The target is 2-amino-4-hydroxy-6-hydroxymethyldihydropteridine pyrophosphokinase from Pseudomonadota.

Target sequence: MPQILLSLGSNIEPERNLRLAVRALREQFGQLSLSPVYRTPAVGFDGPSFLNLVAACQSGQSAAAIGKRLKALEDELGRSRGGAKFSSRSIDIDLLTYGDLCAGQGGPNIPRDEILRYAFVLKPLADLVGGQRHPCLKKTYAELWQAFGVTQEPSPVSFDWTGL

Starting nanobody binder, numbered sequentially along the chain: QVQLQESGGGLVQPGGSLRLSCAASGDISSFRLMGWYRQSPGKQRELVATIFIRGGAFHVYSVKGRFTISRENAKNAWYLQMNSLKPEDTGVYYCHALSGSFRDSWGQGTQVTVSS

Predicted complex (target, then binder):
Amino acid sequence: MPQILLSLGSNIEPERNLRLAVRALREQFGQLSLSPVYRTPAVGFDGPSFLNLVAACQSGQSAAAIGKRLKALEDELGRSRGGAKFSSRSIDIDLLTYGDLCAGQGGPNIPRDEILRYAFVLKPLADLVGGQRHPCLKKTYAELWQAFGVTQEPSPVSFDWTGL
Amino acid sequence: QVQLQESGGGLVQPGGSLRLSCAASGDISSFRLMGWYRQSPGKQRELVATIFIRGGAFHVYSVKGRFTISRENAKNAWYLQMNSLKPEDTGVYYCHALSGSFRDSWGQGTQVTVSS
């Protein structure tokens, strides 16, 4: 079964909402490995800081089916927020990779460009699966992180996963 | 807001070479990354190569060994040297940059056509 890598983020009650998201993901996908959690400034707008992490699991579903399932989960977890775009989020859950699928093979846009664009995606990804290779570039996530170059690294935070 | 302009596209025979240039309207020394994407007819835009602020350059595997991304901060430009071109490299090539403030900038695109 393909390994999938997921990006999770929240800046509305993020401790509560990330715990709910991880619980729901484990119910839907089973075993779930988690990176450290990072605090990052909001990108593209003024707002509260985000908590971000990456998760890994395996799934026999297609990339398109997983994408639909993740969107449905976001809607379920965030339905009370009113649907504003490019603003504060109770939860974002994005499919980053699907096995070795490289862009141009149909389905969701995979691997996600955000892996190369944002430290809050790449740093936790490198922490969790640093020895694995980006499907298109064939470089490890640790190598990509080393080359990424930041003036300020993302700030790791303690996060309580107990009871999950 | 930085504006990007590609140049260097054209028609070339298989096995030939082209050098694409991307000129930025402002200082690129603080960009987080710069890159090249391409869009073939009927397909989604795809990453070709990227170069990070610290100089790390990466190429998708289908072009590794044939294409080389580079940059010249003094000229506010980056380049894609394309050697051993194949018909499947045909498409519109776009330069892309991500600023220090996380804003995306895209060029207008330059056509590359590889045909006999």
């Amino acid at each position: 079964m393909p390994q999938i890598l997921l990006s999770l983020g929240s800046n509305i009650e993020p401790e509560r909402n990330l715990r709910l998201a991880v619980r729901a993901l484990r119910e839907q996908f089973g075993q779930l490995s988690l990176s450290p959690v990072y605090r990052t400034p909001a990108v593209g707008f003024d707002g509260p800081s985000f908590l971000n992490l990456v998760a890994a699991c395996q799934s026999g579903q297609s990339a398109a089916a997983i994408g639909k399932r993740l969107k449905a989960l976001e809607d379920e977890l965030g339905r009370s927020r009113g649907g504003a775009k490019f603003s504060s989020r109770s939860i974002d859950i994005d499919l980053l990779t699907y096995g070795d699928l490289c862009a141009g093979q149909g389905g969701p846009n995979i691997p996600r460009d955000e892996i190369l664009r944002y430290a809050f995606v790449l740093k936790p990804l490198a922490d969790l699966v640093g020895g694995q290779r980006h499907p298109c570039l064939k470089k490890t996530y640790a190598e990509l992180w080393q080359a990424f170059g930041v003036t300020q690294e993302p700030s790791p935070v303690s996060f309580d996963w107990t009871g999950l | 807001q930085v504006q990007l302009q590609e140049s260097g596209g054209g028609l070339v025979q298989p096995g030939g070479s082209l050098r694409l240039s991307c000129a930025a309207s402002g200082d690129i020394s603080s960009f987080r990354l710069m890159g090249w994407y391409r869009q073939s007819p009927g397909k989604q835009r795809e990453l070709v190569a990227t170069i990070f602020i610290r100089g790390g350059a990466f190429h998708v595997y289908s072009v590794k060994g044939r294409f080389t991304i580079s940059r010249e901060n003094a000229k506010n430009a980056w380049y894609l040297q394309m050697n051993s071109l194949k018909p499947e490299d045909t498409g519109v090539y776009y330069c892309h940059a991500l600023s220090g403030s996380f804003r995306d900038s895209w060029g207008q695109g330059t056509q590359v056509t590889v045909s006999s």

Every structure and outcome here is a computed prediction, not a laboratory measurement.

Round 1 applies R54S+F58I+L98F to the starting binder. In CDR2, R54 rests on target G149, and F58 on target L137, K139, L144 and A147. L98 in CDR3 meets target R117. The prediction is an improvement, so this variant becomes the parent sequence, the best design so far and the base for further replacements.

S54 hydrogen-bonds to the target's A147 backbone, I58 trades A147 for L116, and F98 adds Y118, while binder V60 leaves target C136. A small hydrogen-bonding side chain and added hydrophobic packing could both help, but their shares cannot be separated.

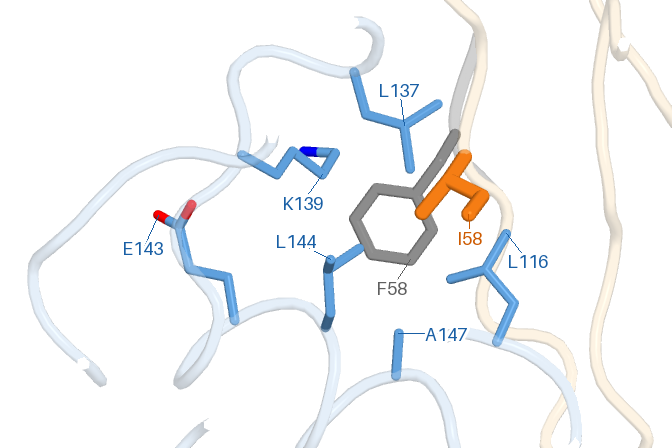
F58I near target L116, L137, K139 and L144, with the old side chain gray, the new one orange and target residues blue. These views use one predicted model apiece and draw its polar contacts as dashes; the discussion ignores those that don't recur across predictions.

Round 2 tests S30R+F102R. S30 in CDR1 has no lasting contact, while F102 in CDR3 lies against target V43 and Y118. The change seems to help predicted binding, and both replacements enter the parent sequence.

The pose shifts. R30 also makes no lasting contact, R102 only grazes Y118, and binder Y61 loses its backbone hydrogen bond to target C136. These contacts do not explain the gain.

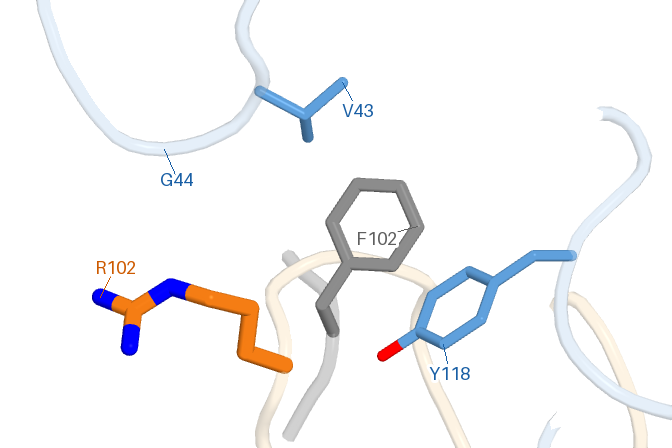
F102R near target V43, G44 and Y118, with the old binder overlaid on the new pose.

Round 3 tests R32N+F98L+R102V. R32 in CDR1 lies against target F148 and hydrogen-bonds to the G149 backbone. F98 covers target R117 and Y118, and R102 brushes Y118. The predicted effect is strongly affinity-reducing.

No reliable pose emerges. Shortening the side chains at 32 and 98 may weaken two parts of the interface at once, though the starting binder does dock with L98.

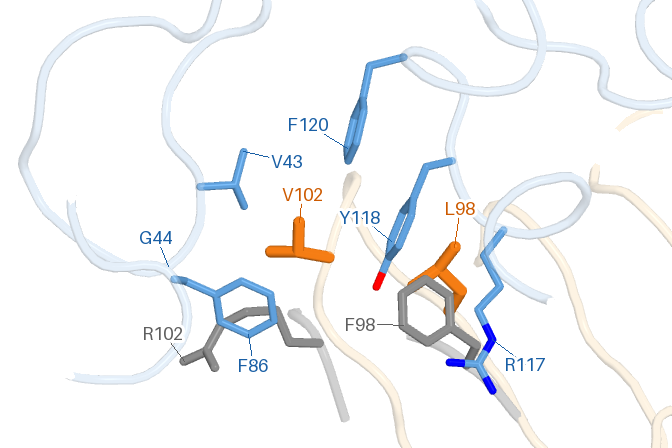
R102V and F98L near target V43, R117 and Y118.

Round 4 tests S54K+G100H+D104T. S54 bonds to the target's A147 backbone and sits against G149. In CDR3, G100 skims target V43 and D104 forms a salt bridge with target R117. Put simply, the binder is expected to stick less tightly.

K54 only grazes target F148, G149 and T151, H100 skims V43, and T104 hardly reaches R117. Binder G56 gains a backbone hydrogen bond to A147, and R102 settles on Y118. These gains probably fail to repay the lost serine bond and charge pair.

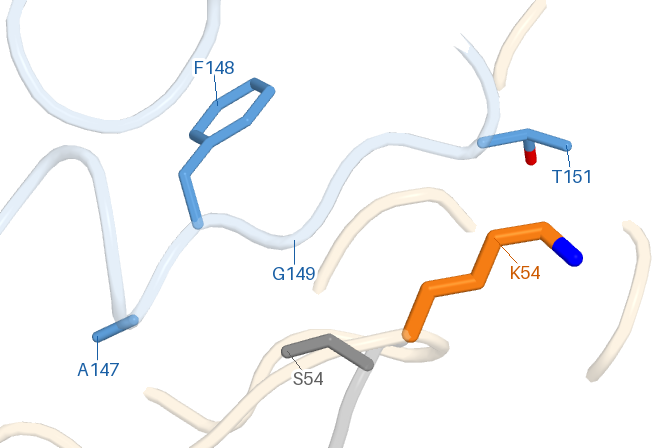
S54K near target A147, F148, G149 and T151.

Round 5 tests L33R+S54E+G56H. L33 in CDR1 rests on target L116 and R117, S54 holds the A147 backbone, and G56 in CDR2 just reaches A147. Predicted binding worsens sharply.

The variant cannot be placed with confidence. Arginine at 33 would bring a positive charge to a leucine contact beside the target's own R117, and the larger side chains at 54 and 56 may crowd the backbone around A147.

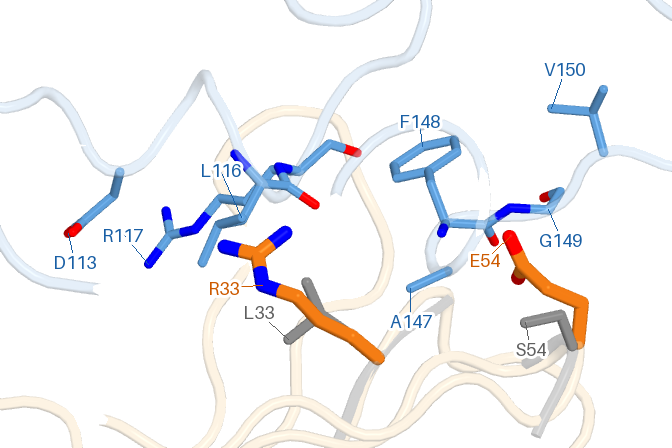
S54E and L33R near target L116, R117, A147 and G149, with the variant overlaid on the parent pose.

Round 6 tests F52I+S54D. F52 in CDR2 spans target L116, A147 and F148, next to the bond from S54 to A147. The result is a large predicted regression from the parent sequence.

There is no dependable pose. Isoleucine may be too small to cover the hydrophobic helical surface that the ring spans. Aspartate, unlike serine, cannot normally donate a hydrogen bond to a backbone carbonyl.

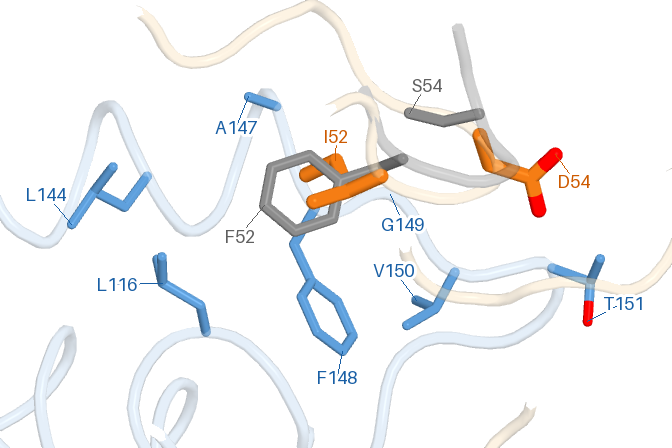
F52I and S54D near target L116, A147, F148 and G149, with the variant overlaid on the parent pose.

Round 7 tests R30S+R32V+S54R. R30 has no lasting contact, R32 engages target F148 and the G149 backbone, and S54 bonds to A147. The change seems to hurt predicted binding badly.

S30 stays out of contact, and V32 keeps F148 but loses the hydrogen bond. R54 lies against target T151, while binder G56 picks up a backbone bond to A147. The long arginine appears to reach past the spot that serine fills, although the other replacements may contribute too.

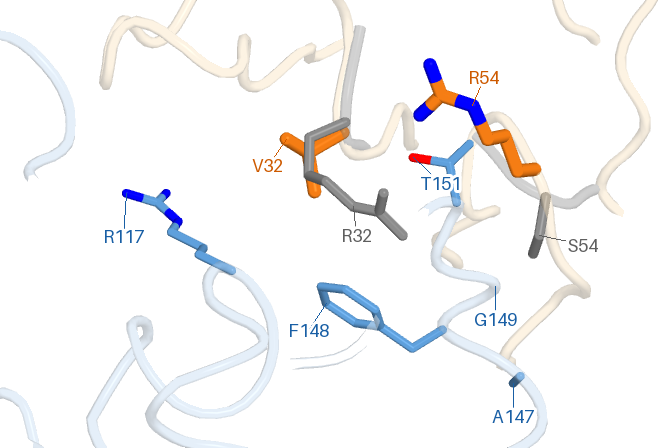
S54R and R32V near target A147, F148, G149 and T151.

Round 8 tests R32T+F52K+I58T. R32 and F52 both touch target F148, F52 also covers L116 and A147, and I58 rests on target L137 and L144. The combination is modelled as strongly affinity-reducing.

No pose is trustworthy. Lysine and threonine make the binder's hydrophobic face more polar, which likely suits these leucines and F148 poorly.

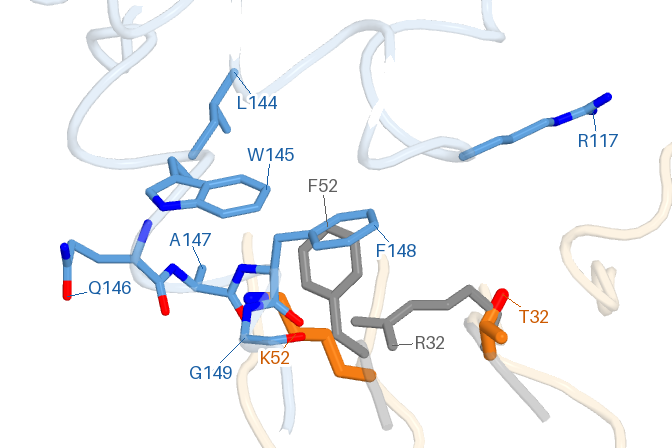
R32T and F52K near target L144, A147, F148 and G149, with the variant overlaid on the parent pose.

Round 9 tests R32Y+S54E. R32 leans on target F148 and bonds to the G149 backbone, while S54 bonds to the A147 backbone. Put simply, the binder is predicted to stick far less tightly.

Its placement is uncertain. Glutamate again accompanies a large loss, suggesting that a long acid fits badly beside the backbone here, but the bulky tyrosine could share the blame.

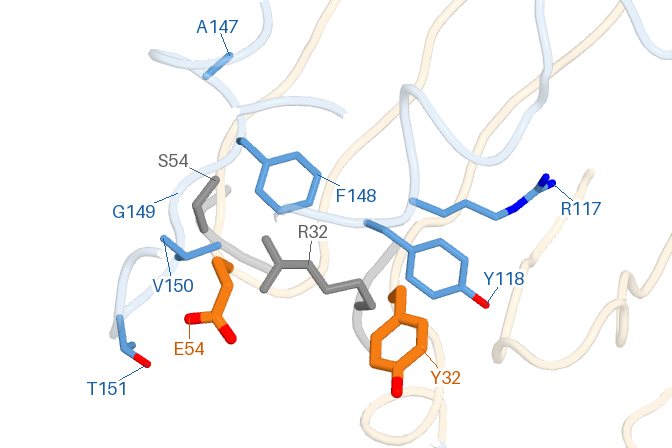
R32Y and S54E near target A147, F148 and G149.

Round 10 tests S54I+G100A+R102P. S54 contacts target A147 and G149, while G100 and R102 only brush target V43 and Y118, respectively. Computed binding worsens greatly.

The prediction does not settle on a pose. Isoleucine lacks the serine hydroxyl, and adding proline while removing glycine may restrict the shapes CDR3 can take.

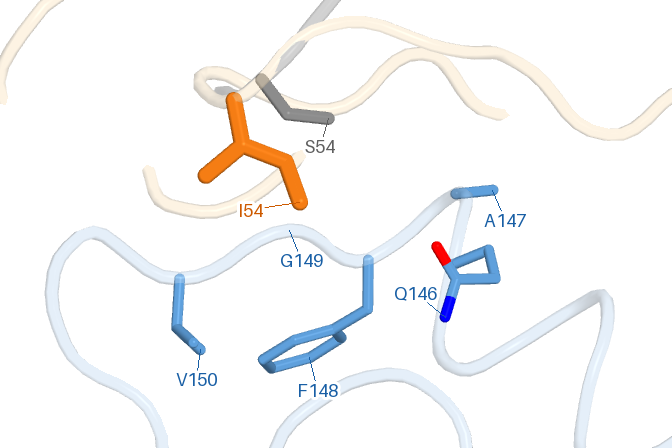
S54I near target A147, F148 and G149, with the variant overlaid on the parent pose.

Round 11 tests L33I+G100N. L33 lies against target L116 and R117, and G100 skims target V43. The prediction is essentially no change from the parent sequence, so neither replacement is kept.

I33 retains R117 but not L116, N100 makes no lasting contact, and binder R102 settles on target Y118. Position 33 apparently tolerates a similar hydrophobic side chain, though small gains and losses could be cancelling.

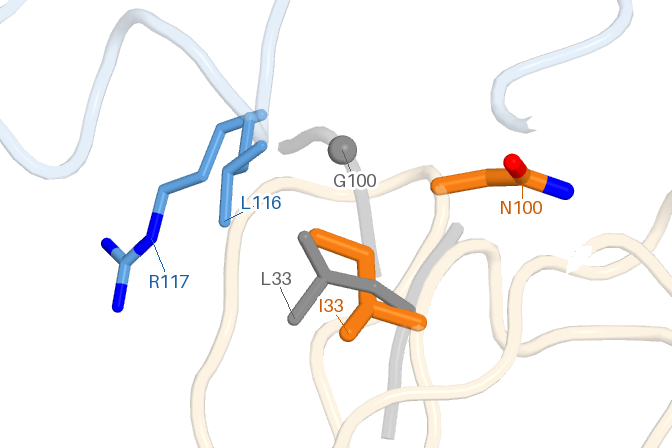
L33I and G100N with target L116 and R117.

Round 12 tests R32A+S54R. R32 contacts target F148 and the G149 backbone, and S54 contacts A147 and G149. The change seems to hurt predicted binding severely.

No convincing pose results. Alanine offers little surface to F148, and arginine probably cannot reproduce serine's close fit. Arginine alone need not prevent docking, since the starting binder and the round 7 variant both carry R54.

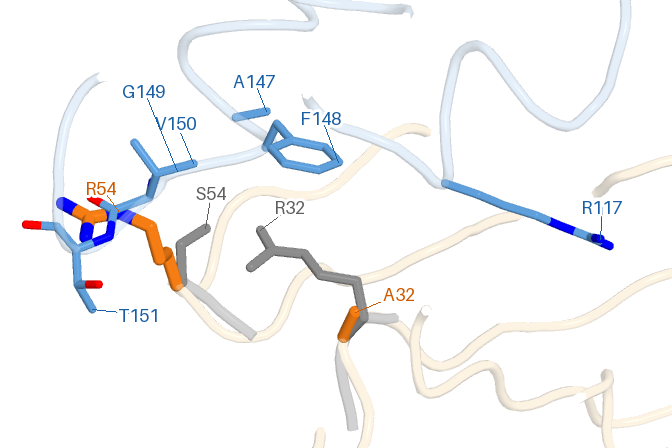
S54R and R32A near target A147, F148 and G149, with the variant overlaid on the parent pose.

Round 13 tests R32N+F52W+S54N. R32 engages target F148 and G149, F52 spans L116, A147 and F148, and S54 bonds to A147. The predicted effect is heavily affinity-reducing.

W52 keeps the ring's contacts and adds a hydrogen bond to the target's L116 backbone. N54 bonds to the F148 backbone and touches G149. However, N32 has no lasting contact, and binder L33 loses L116. The lost CDR1 packing may outweigh the new hydrogen bonds.

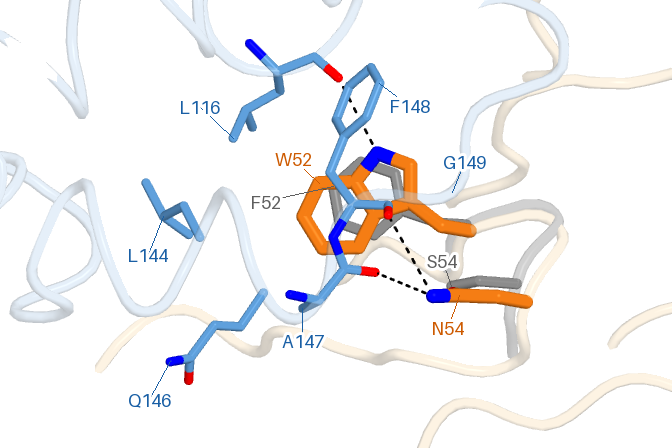
F52W and S54N near target L116, A147, F148 and G149.

Round 14 tests R32Y+F52M+S54G. Together, the three original residues cover target L116 and the stretch from A147 to G149, where R32 and S54 bond to the backbone. Put simply, the binder is expected to stick much less tightly.

The variant has no reliable pose. Flexible methionine may substitute poorly for a flat ring, glycine has no hydroxyl to offer, and tyrosine may be awkward at 32.

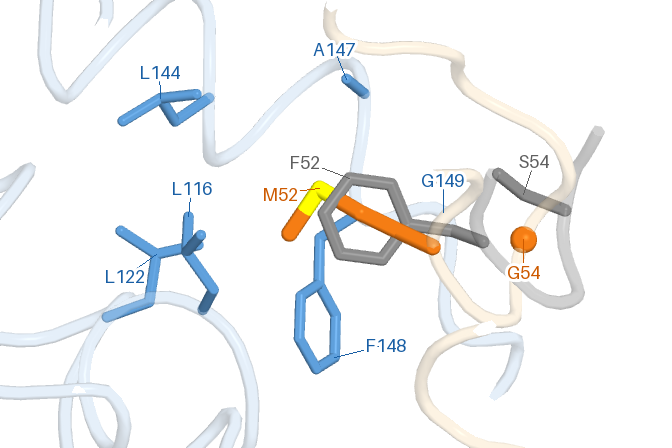
F52M and S54G near target L116, A147, F148 and G149.

Round 15 tests R32I+G100H+R102F. R32 touches target F148 and bonds to G149, while G100 and R102 make glancing contact with target V43 and Y118, respectively. Predicted binding improves, and all three replacements enter the parent sequence.

I32 keeps F148 without the hydrogen bond, so arginine is not essential there. H100 bonds to the target's R117 backbone and lies against Y118. Binder R103 gains a hydrogen bond to Y118, while F102 has no lasting contact. The added CDR3 contacts plausibly explain the gain, but they depend on context: H100 makes neither of its contacts in round 4, where S54 and D104 are also replaced.

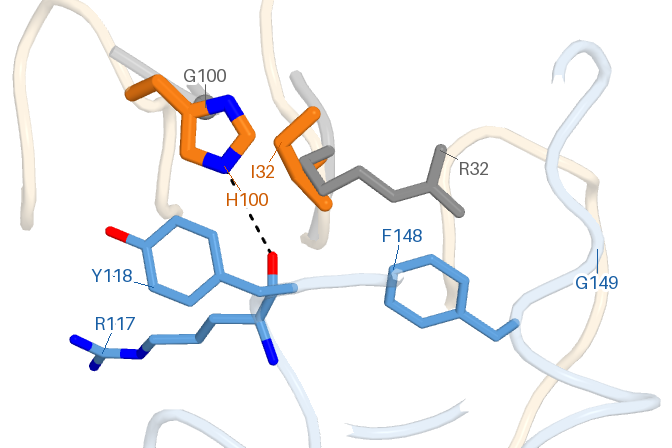
R32I and G100H near target R117, Y118, F148 and G149.

The round 15 variant is the best design overall, predicted to bind far better than the start and with a confidently modelled interface. It carries S30R+R32I+R54S+F58I+L98F+G100H, with position 102 back at phenylalanine.

Final sequence: QVQLQESGGGLVQPGGSLRLSCAASGDISRFILMGWYRQSPGKQRELVATIFISGGAIHVYSVKGRFTISRENAKNAWYLQMNSLKPEDTGVYYCHAFSHSFRDSWGQGTQVTVSS

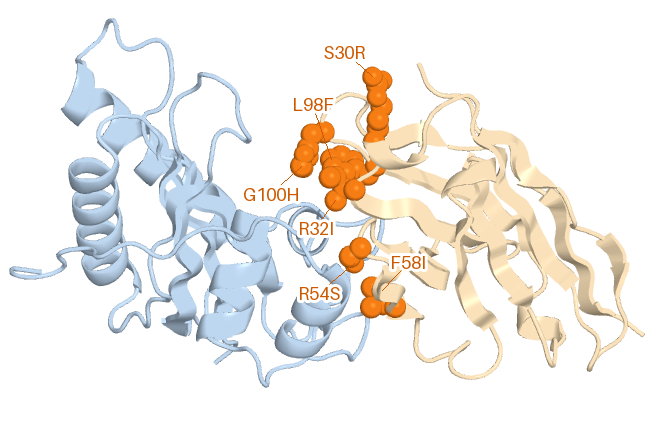
The final complex, with the target pale blue, the binder pale orange and side chains that differ from the start as orange spheres.

The predictions favor hydrophobic cover for the target's helical L116, L144 and F148, supplied by binder I32, L33, F52 and I58. Beside this patch they favor a small hydrogen-bonding serine at 54, which in the final design bonds to the target's A147 and F148 backbone. Every variant that replaces this serine fares worse, though always with other replacements present.

At target R117 and Y118, the predictions favor aromatic packing from binder F98 and H100, hydrogen bonds from H100 and R103, and an acid at 104 to pair with R117. Binder framework Q44 also bonds to the target's loop backbone at Q105 and G106.

The predictions argue against charged or polar replacements on the hydrophobic face, giving up F52 or the D104 salt bridge, and putting long, acidic or nonpolar side chains at 54. Because the replacements all come in groups, these preferences remain inferences about each position.